The target is a response regulator from Gemmatimonadota.

Target sequence: MAARKILVIEDEAGARDALESLLSEDGYTVCTAGTGKSGLERLHEFHPDTVVCDFYLPDIDGLQVLRAIRSDFSGGVTVIVITAGGACEETESALRSEADVFLQKPIDLSKFRRALQLSSPMPRRREVHSH

Starting minibinder sequence: MTREERAKILRRNMLGLMGGEPYLKQPKAEIEETLRSDVRVLRFSPDDVEILEEEFGVDLSPPQ

Predicted starting complex, target first:
Amino acid sequence: MAARKILVIEDEAGARDALESLLSEDGYTVCTAGTGKSGLERLHEFHPDTVVCDFYLPDIDGLQVLRAIRSDFSGGVTVIVITAGGACEETESALRSEADVFLQKPIDLSKFRRALQLSSPMPRRREVHSH
Amino acid sequence: MTREERAKILRRNMLGLMGGEPYLKQPKAEIEETLRSDVRVLRFSPDDVEILEEEFGVDLSPPQ
């Protein structure tokens, strides 16, 4: 199976480096971004199958990133949102409803790997001009 | 890279995955359990495991 492309949007260097290392070791093609807006720019250049996005970012939050992705890509990109917590109840409810996967830190890396394996987008080679 | 530099990177990375400095308020046993799982998944070398024990004040050695 062809290697899937994952974009990691995380401003905290330690988490970003750890996730990039894990995902690269698992055979994914990985691109990273340190801000929400730079992540969205990379999304248009890199065309990832999956976006892993931390909620707390320095410019916009992960819910805003998620909604921008939904607006531009109509569900063709799997979005996993990770948070350390502390968002208001309304925001957490929206994340649980709108993200494909919502995870809290400490990240259970085994569950994270499984979520990526199970959330493979389809169809990968659409060849269609619709959508 | 010096051991001291490696230790700073490992501490930063693992704290990032745990949710940052606030997570360190959890009981030590919980921190140990999380780090043992991470060591297994990430396949850290024995030298790296020793660094993690020092940085987090935990014992990741198998019980006798």
């Amino acid at each position: 199976m062809a290697a899937r492309k994952i974009l990691v949007i995380e401003d905290e260097a330690g988490a970003r480096d750890a996730l990039e290392s894990l995902l690269s070791e698992d055979g994914y093609t990985v691109c990273t971004a340190g801000t929400g807006k730079s992540g969205l720019e990379r999304l248009h250049e890199f065309h990832p199958d999956t976006v892993v996005c931390d909620f707390y970012l320095p410019d916009i939050d992960g819910l805003q990133v998620l909604r921008a992705i939904r607006s531009d890509f109509s569900g063709g990109v799997t979005v996993i949102v990770i948070t350390a917590g502390g968002a208001c109840e309304e925001t957490e409810s929206a994340l649980r409803s709108e993200a494909d996967v919502f995870l809290q830190k400490p990240i259970d890396l085994s569950k994270f790997r499984r979520a990526l394996q199970l959330s493979s987008p389809m169809p990968r080679r659409r060849e269609v001009h619709s959508h | 890279m010096t051991r001291e530099e490696r230790a700073k990177i490992l501490r930063r990375n693992m704290l990032g995955l745990m949710g940052g400095e606030p997570y360190l308020k959890q009981p030590k046993a919980e921190i140990e359990e999380t780090l043992r799982s991470d060591v297994r998944v990430l396949r850290f070398s024995p030298d790296d495991v020793e660094i993690l024990e020092e940085e987090f004040g935990v014992d990741l050695s198998p019980p006798q």

All structures and binding outcomes described here are computed predictions, not measurements.

The first candidate makes the binder edit Gly16Tyr, a large predicted gain over the starting design. Gly16, in helix 1, only grazes the target, whereas the tyrosine lies against target Ala15, Ala18, Leu19, Lys105 and Ile107. Covering this mostly nonpolar patch probably helps, although the binder also shifts: its Arg6 gains a salt bridge to target Glu25, while its Arg12 loses one to target Asp17. This becomes the best design so far.

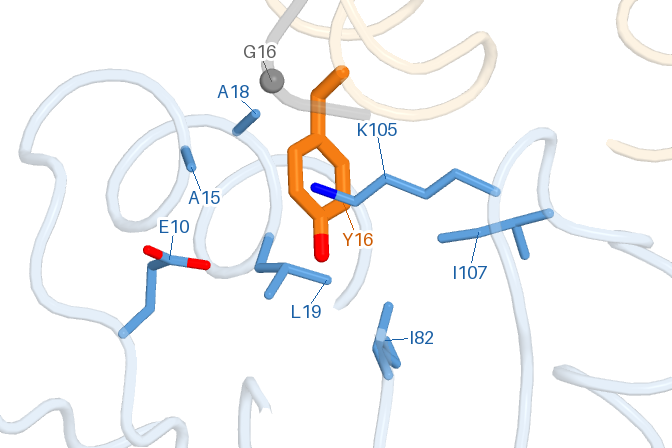
Gly16Tyr, with the old residue in gray and the new in orange, among target residues in blue, including Ala15, Leu19, Lys105 and Ile107. The close-ups each come from a single predicted structure, whose polar contacts are dashed; the text counts only contacts that most of the models share.

Leu17Gln with Val41Gln comes out far behind the best design so far in the prediction. Binder Leu17, in helix 1, touches target Leu22, Ile107 and Leu109 and shares a backbone hydrogen bond with Ile107. Binder Val41, in helix 3, meets target Leu109 and Arg113. The candidate cannot be placed reliably on the target. Polar amides may suit this greasy surface poorly, but neither edit can be blamed alone.

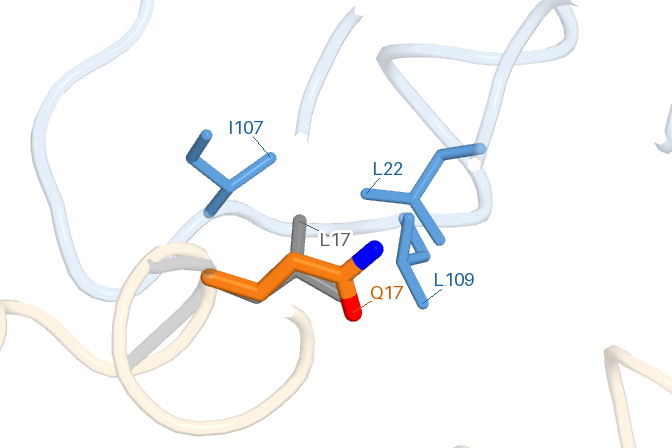
Leu17Gln, overlaid on the earlier design's pose, beside target Leu22, Ile107 and Leu109.

Val41Asp by itself is expected to reduce affinity sharply. The valine rests against target Leu109 and Arg113, and no trustworthy bound structure emerges with aspartate. The edit puts a charge beside a leucine and about one helical turn from the binder's own Asp38, so crowding negative charges here is one possible cause.

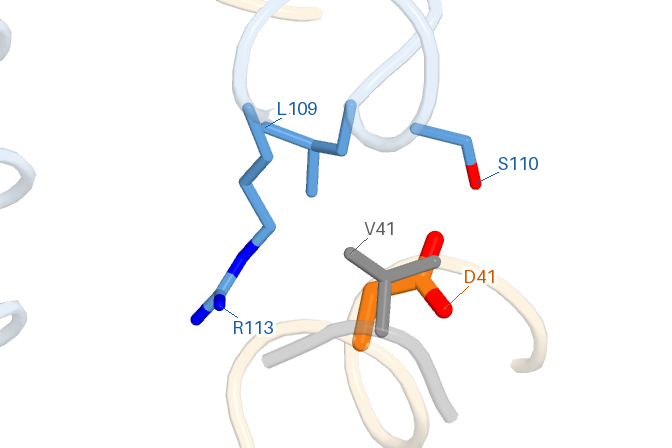
Val41Asp with target Leu109, Ser110 and Arg113.

A candidate combining Arg6Lys, Arg12Lys, Tyr16Trp and Met18Arg is expected to be a much weaker binder. These helix 1 edits alter the residues that, respectively, pair with target Glu25, lean on target Asp17 and Ala18, cover the patch around target Ala15, and brush target Pro106. The new binding arrangement is uncertain, so contacts cannot tell us which change matters.

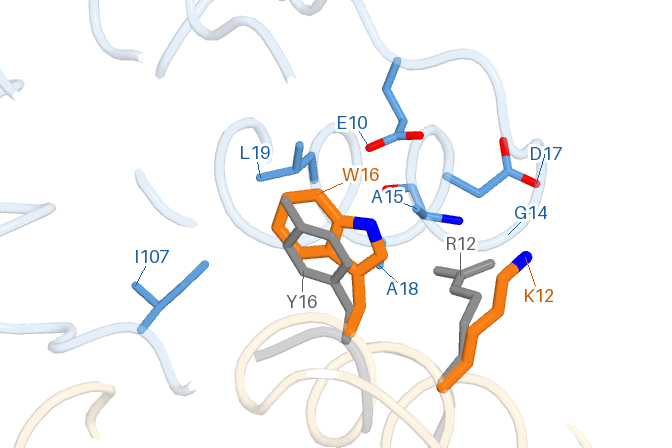
Tyr16Trp and Arg12Lys, overlaid on the earlier design's pose, near target Ala15, Asp17, Ala18 and Ile107.

Together, Asn13Tyr, Tyr16Phe, Leu17Ile and Asp38Glu are computed to be unfavorable. Binder Tyr13 reaches target Leu19 but lacks the asparagine's hydrogen bond to target Ser21. Binder Phe16 covers much the same patch as the tyrosine, and Glu38 still meets target Leu109. Binder Ile17 keeps the backbone bond but loses target Leu22, while Arg12 leaves target Asp17 and Ala18. Any of these losses could contribute.

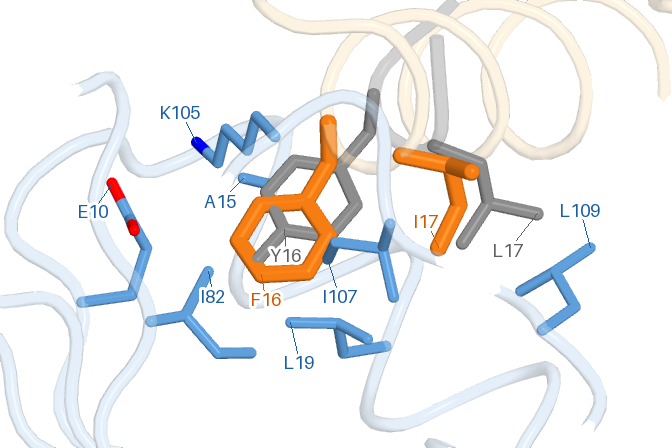
Tyr16Phe and Leu17Ile among target Ala15, Leu19, Ile82, Ile107 and Leu109.

The single edit Arg12Lys gives a large predicted loss. The binder's arginine lies along target Asp17 and Ala18, while the lysine version finds no dependable placement. Both residues are positive, so charge alone is not enough; arginine's longer reach and flat guanidinium group may be what counts. This edit could also have sufficed to set back the earlier combination containing it.

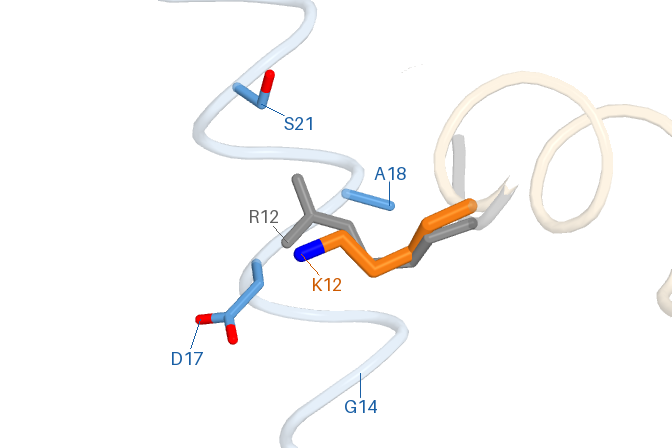
Arg12Lys beside target Gly14, Asp17, Ala18 and Ser21.

Glu54Lys leaves predicted affinity about the same. Neither side chain makes lasting contact with the target from this position in binder helix 4, which probably explains why even a charge reversal is tolerated. The best design so far still carries only Gly16Tyr.

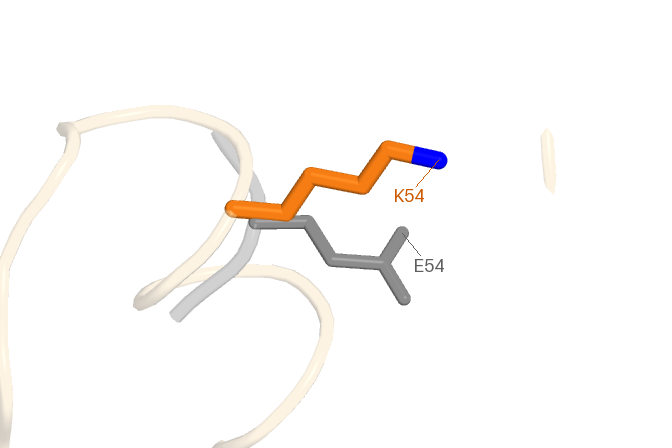
Glu54Lys, with no target residue near enough to be drawn.

Pairing Asp38Tyr with Val41Asp is expected to enhance affinity. Binder Tyr38 keeps the contact with target Leu109 and adds a hydrogen bond to the backbone of target Ile107. Binder Asp41 still touches target Leu109 and retains the bond from its own backbone to target Arg113. Because this candidate differs from Val41Asp alone only at position 38, the tyrosine accounts for the turnaround, perhaps through its new bond and the removal of a neighboring negative charge. Whether Asp41 itself helps is unknown. Both edits join the best design so far.

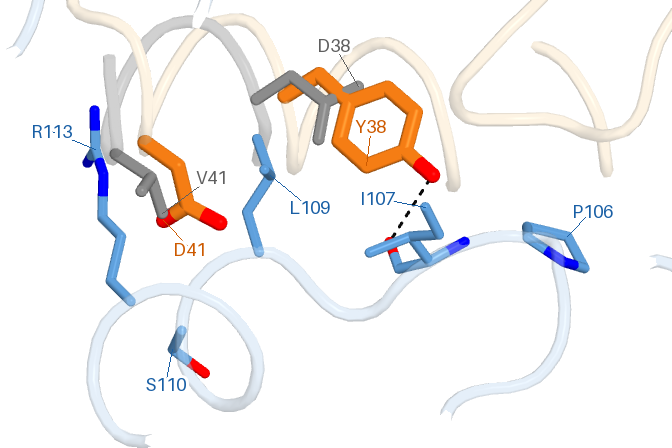
Asp38Tyr and Val41Asp with target Pro106, Ile107, Leu109, Ser110 and Arg113.

The next candidate, with Arg12Ile, Asn13Trp, Met18Phe and Asp41Phe, is computed to be strongly unfavorable. Binder Ile12 keeps target Gly14 but loses target Asp17 and Ala18, and Trp13 trades the hydrogen bond to target Ser21 for one to the backbone of target Ala18. Binder Phe18 remains peripheral, while Phe41 adds contact with target Ser110. Losing the arginine is a plausible cause, though it is not isolated here.

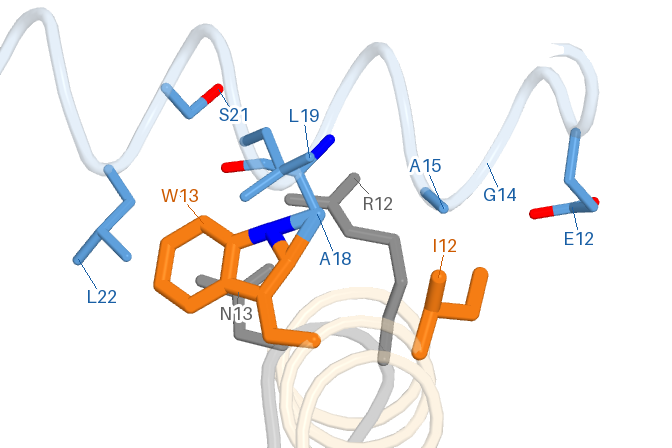
Arg12Ile and Asn13Trp near target Gly14, Ala18, Ser21 and Leu22.

Arg12Lys with Gly19Trp comes out far behind in the prediction. Binder Lys12 forms a salt bridge with target Asp17, and Trp19, in the loop after helix 1, reaches target Ala84 and Lys105, where glycine made little contact. Binder Tyr16, however, loses target Ile107. The contacts do not readily explain so large a drop, but it agrees with the result for Arg12Lys alone.

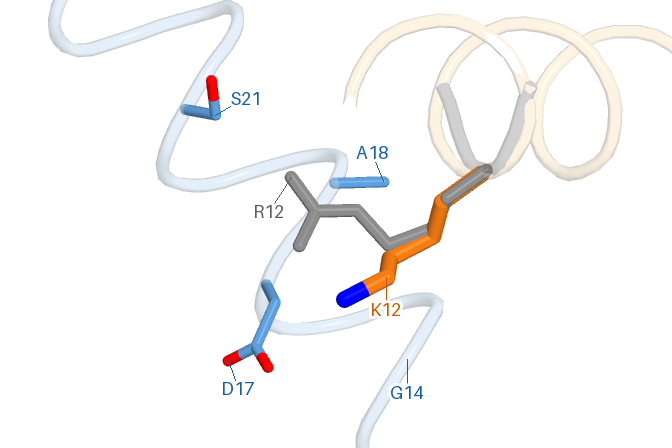
Arg12Lys with target Gly14, Asp17, Ala18 and Ser21.

Gly19Asn and Thr34Leu together are computed to be roughly neutral. Binder Asn19 settles against target Ala84 and Lys105, and Leu34, in helix 3, meets target Pro106 more fully than threonine did. Added contact does not necessarily improve a prediction, and neither edit is kept.

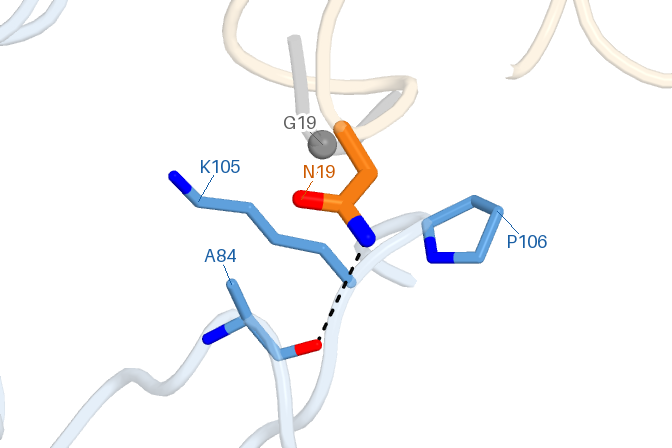
Gly19Asn beside target Ala84, Lys105 and Pro106.

Leu42Glu is a predicted loss. In helix 3, binder Leu42 sits against target Leu22 and Leu109. The glutamate gains a salt bridge with target Arg113, but gives up target Leu22 and brings its negative charge close to target Asp26. The lost nonpolar contact and the repulsion seem to outweigh the new ion pair.

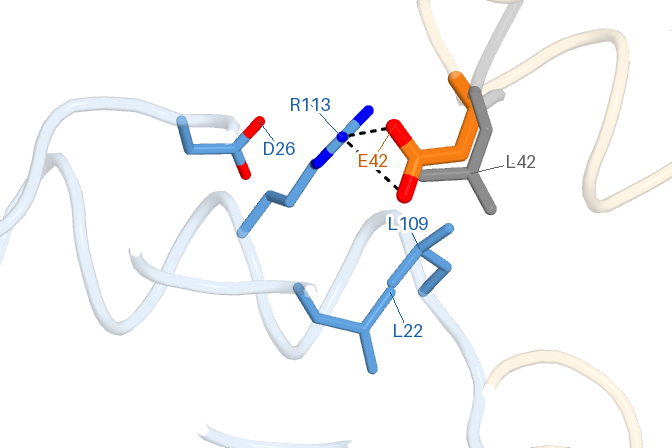
Leu42Glu among target Leu22, Asp26, Leu109 and Arg113.

With Tyr38Ser and Asp41Asn, the candidate is expected to be a much weaker binder. The short serine hardly reaches target Leu109 and lacks the tyrosine's hydrogen bond to target Ile107. Binder Asn41 preserves the aspartate's contacts and adds a hydrogen bond to target Ser110. The missing tyrosine is therefore the likelier cause, although the two edits are not separated.

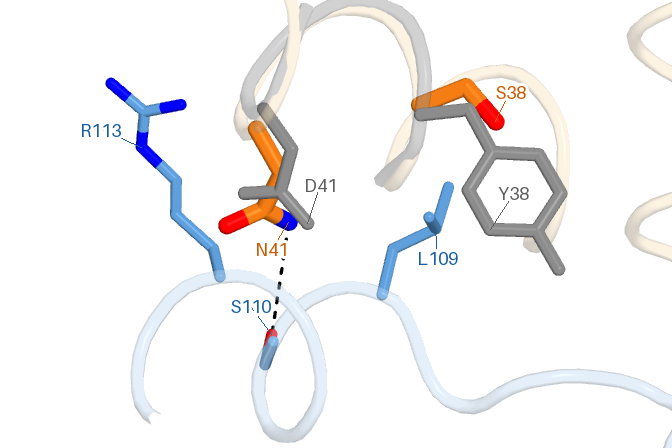
Tyr38Ser and Asp41Asn, with the old binder overlaid on the new pose, near target Leu109, Ser110 and Arg113.

Combining Arg12Ala, Leu17Pro, Tyr23Gln and Leu42Arg is expected to reduce affinity greatly. The original residues span the interface, from target Gly14 and Asp17 to Leu22, Pro106 and Leu109, and the candidate yields no credible complex. Proline tends to disrupt helices and has no backbone amide hydrogen to donate, so it may be especially harmful at a position that bonds to the target's backbone, but any of the edits could contribute.

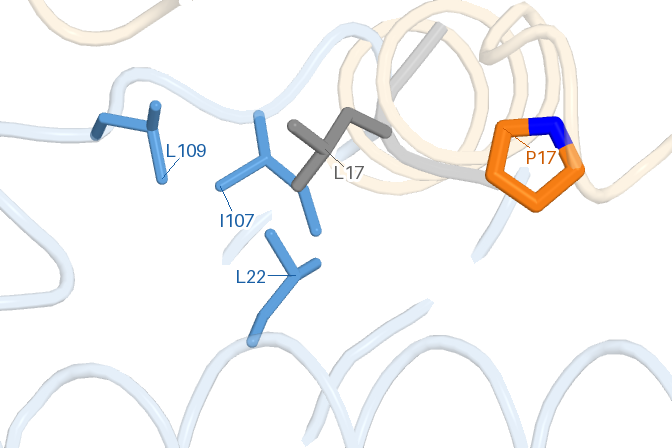
Leu17Pro, overlaid on the earlier design's pose, with target Leu22, Ile107 and Leu109.

A candidate carrying Tyr16Gly, Tyr23Phe, Lys25Arg and Phe44Leu comes out ahead in the prediction. With the ring at position 16 gone, the binder shifts: its Arg12 regains the salt bridge to target Asp17, and its Leu17 returns to target Ala18 and Leu19. Binder Phe23, in helix 2, meets target Pro106 as the tyrosine did, while positions 25 and 44 have no persistent target contact. Since Gly16Tyr was a large predicted gain earlier, its value may depend on the surrounding sequence, which now includes Tyr38. No single edit can be credited, and all four enter the best design so far.

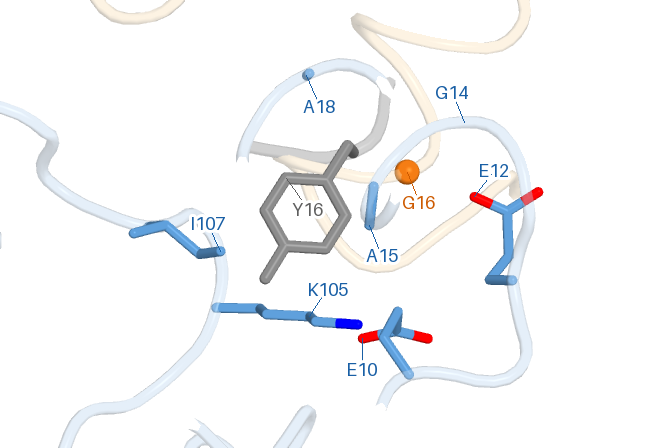
Tyr16Gly near target Glu12, Gly14, Ala15, Ala18, Lys105 and Ile107.

Phe23Tyr with Asp41Glu comes out about level in the prediction. Either ring rests on target Pro106. Binder Glu41 avoids the aspartate's closeness to target Asp108 and forms a salt bridge with target Arg113, but loses a hydrogen bond to target Ser110. These changes may offset one another, and the edits are not carried forward.

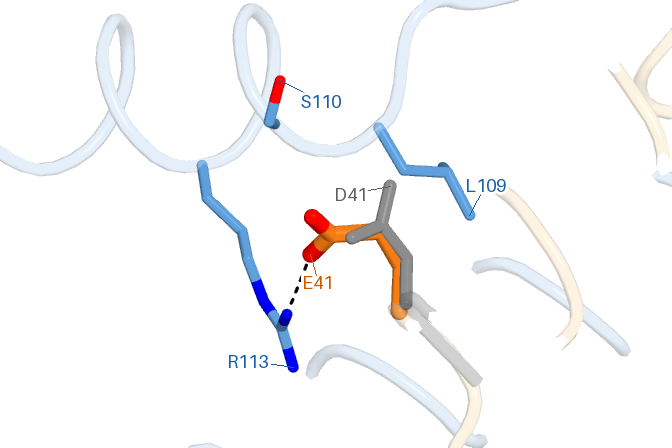
Asp41Glu beside target Leu109, Ser110 and Arg113.

The best design overall carries Tyr23Phe, Lys25Arg, Asp38Tyr, Val41Asp and Phe44Leu, with glycine restored at position 16. Its interface is modelled with confidence, and it is expected to be a much stronger binder than the starting design.

Final sequence: MTREERAKILRRNMLGLMGGEPFLRQPKAEIEETLRSYVRDLRLSPDDVEILEEEFGVDLSPPQ

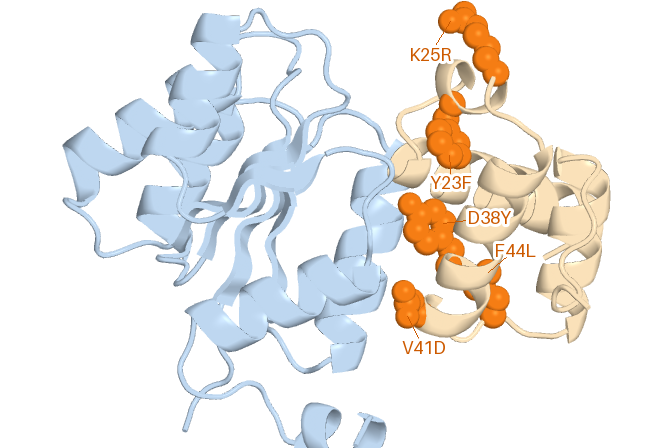
The whole final complex, with the target in pale blue, the binder in pale orange and the side chains that differ from the start as orange spheres.

The predictions favor a binder that covers the nonpolar surface formed by target Ala18, Leu19, Leu22 and Leu109 while hydrogen bonding to the backbone of target Ile107. On the binder, that points to leucine at 17 with its backbone bond intact, leucine at 42, and tyrosine at 38, which supplies both a ring and a hydrogen bond. They also favor arginine at binder position 12, beside target Gly14 and Asp17. Binder Asn13 and Met18 remain in the interface, though neither is tested alone, and either phenylalanine or tyrosine at 23 appears to suit target Pro106.

Other binder positions depend on their neighbors. Tyrosine at 16 is strongly favored in the starting sequence, yet glycine serves in the final one, and an acid at 41 is accommodated only in candidates that also have Tyr38. The predictions argue against replacing binder Arg12, even with lysine, and against putting a charge at 42. With less certainty, because those edits come in groups, they also argue against a polar residue or proline at 17 and a small side chain at 38. Extra contacts from binder positions 19 and 34 bring no predicted benefit in the combinations tried.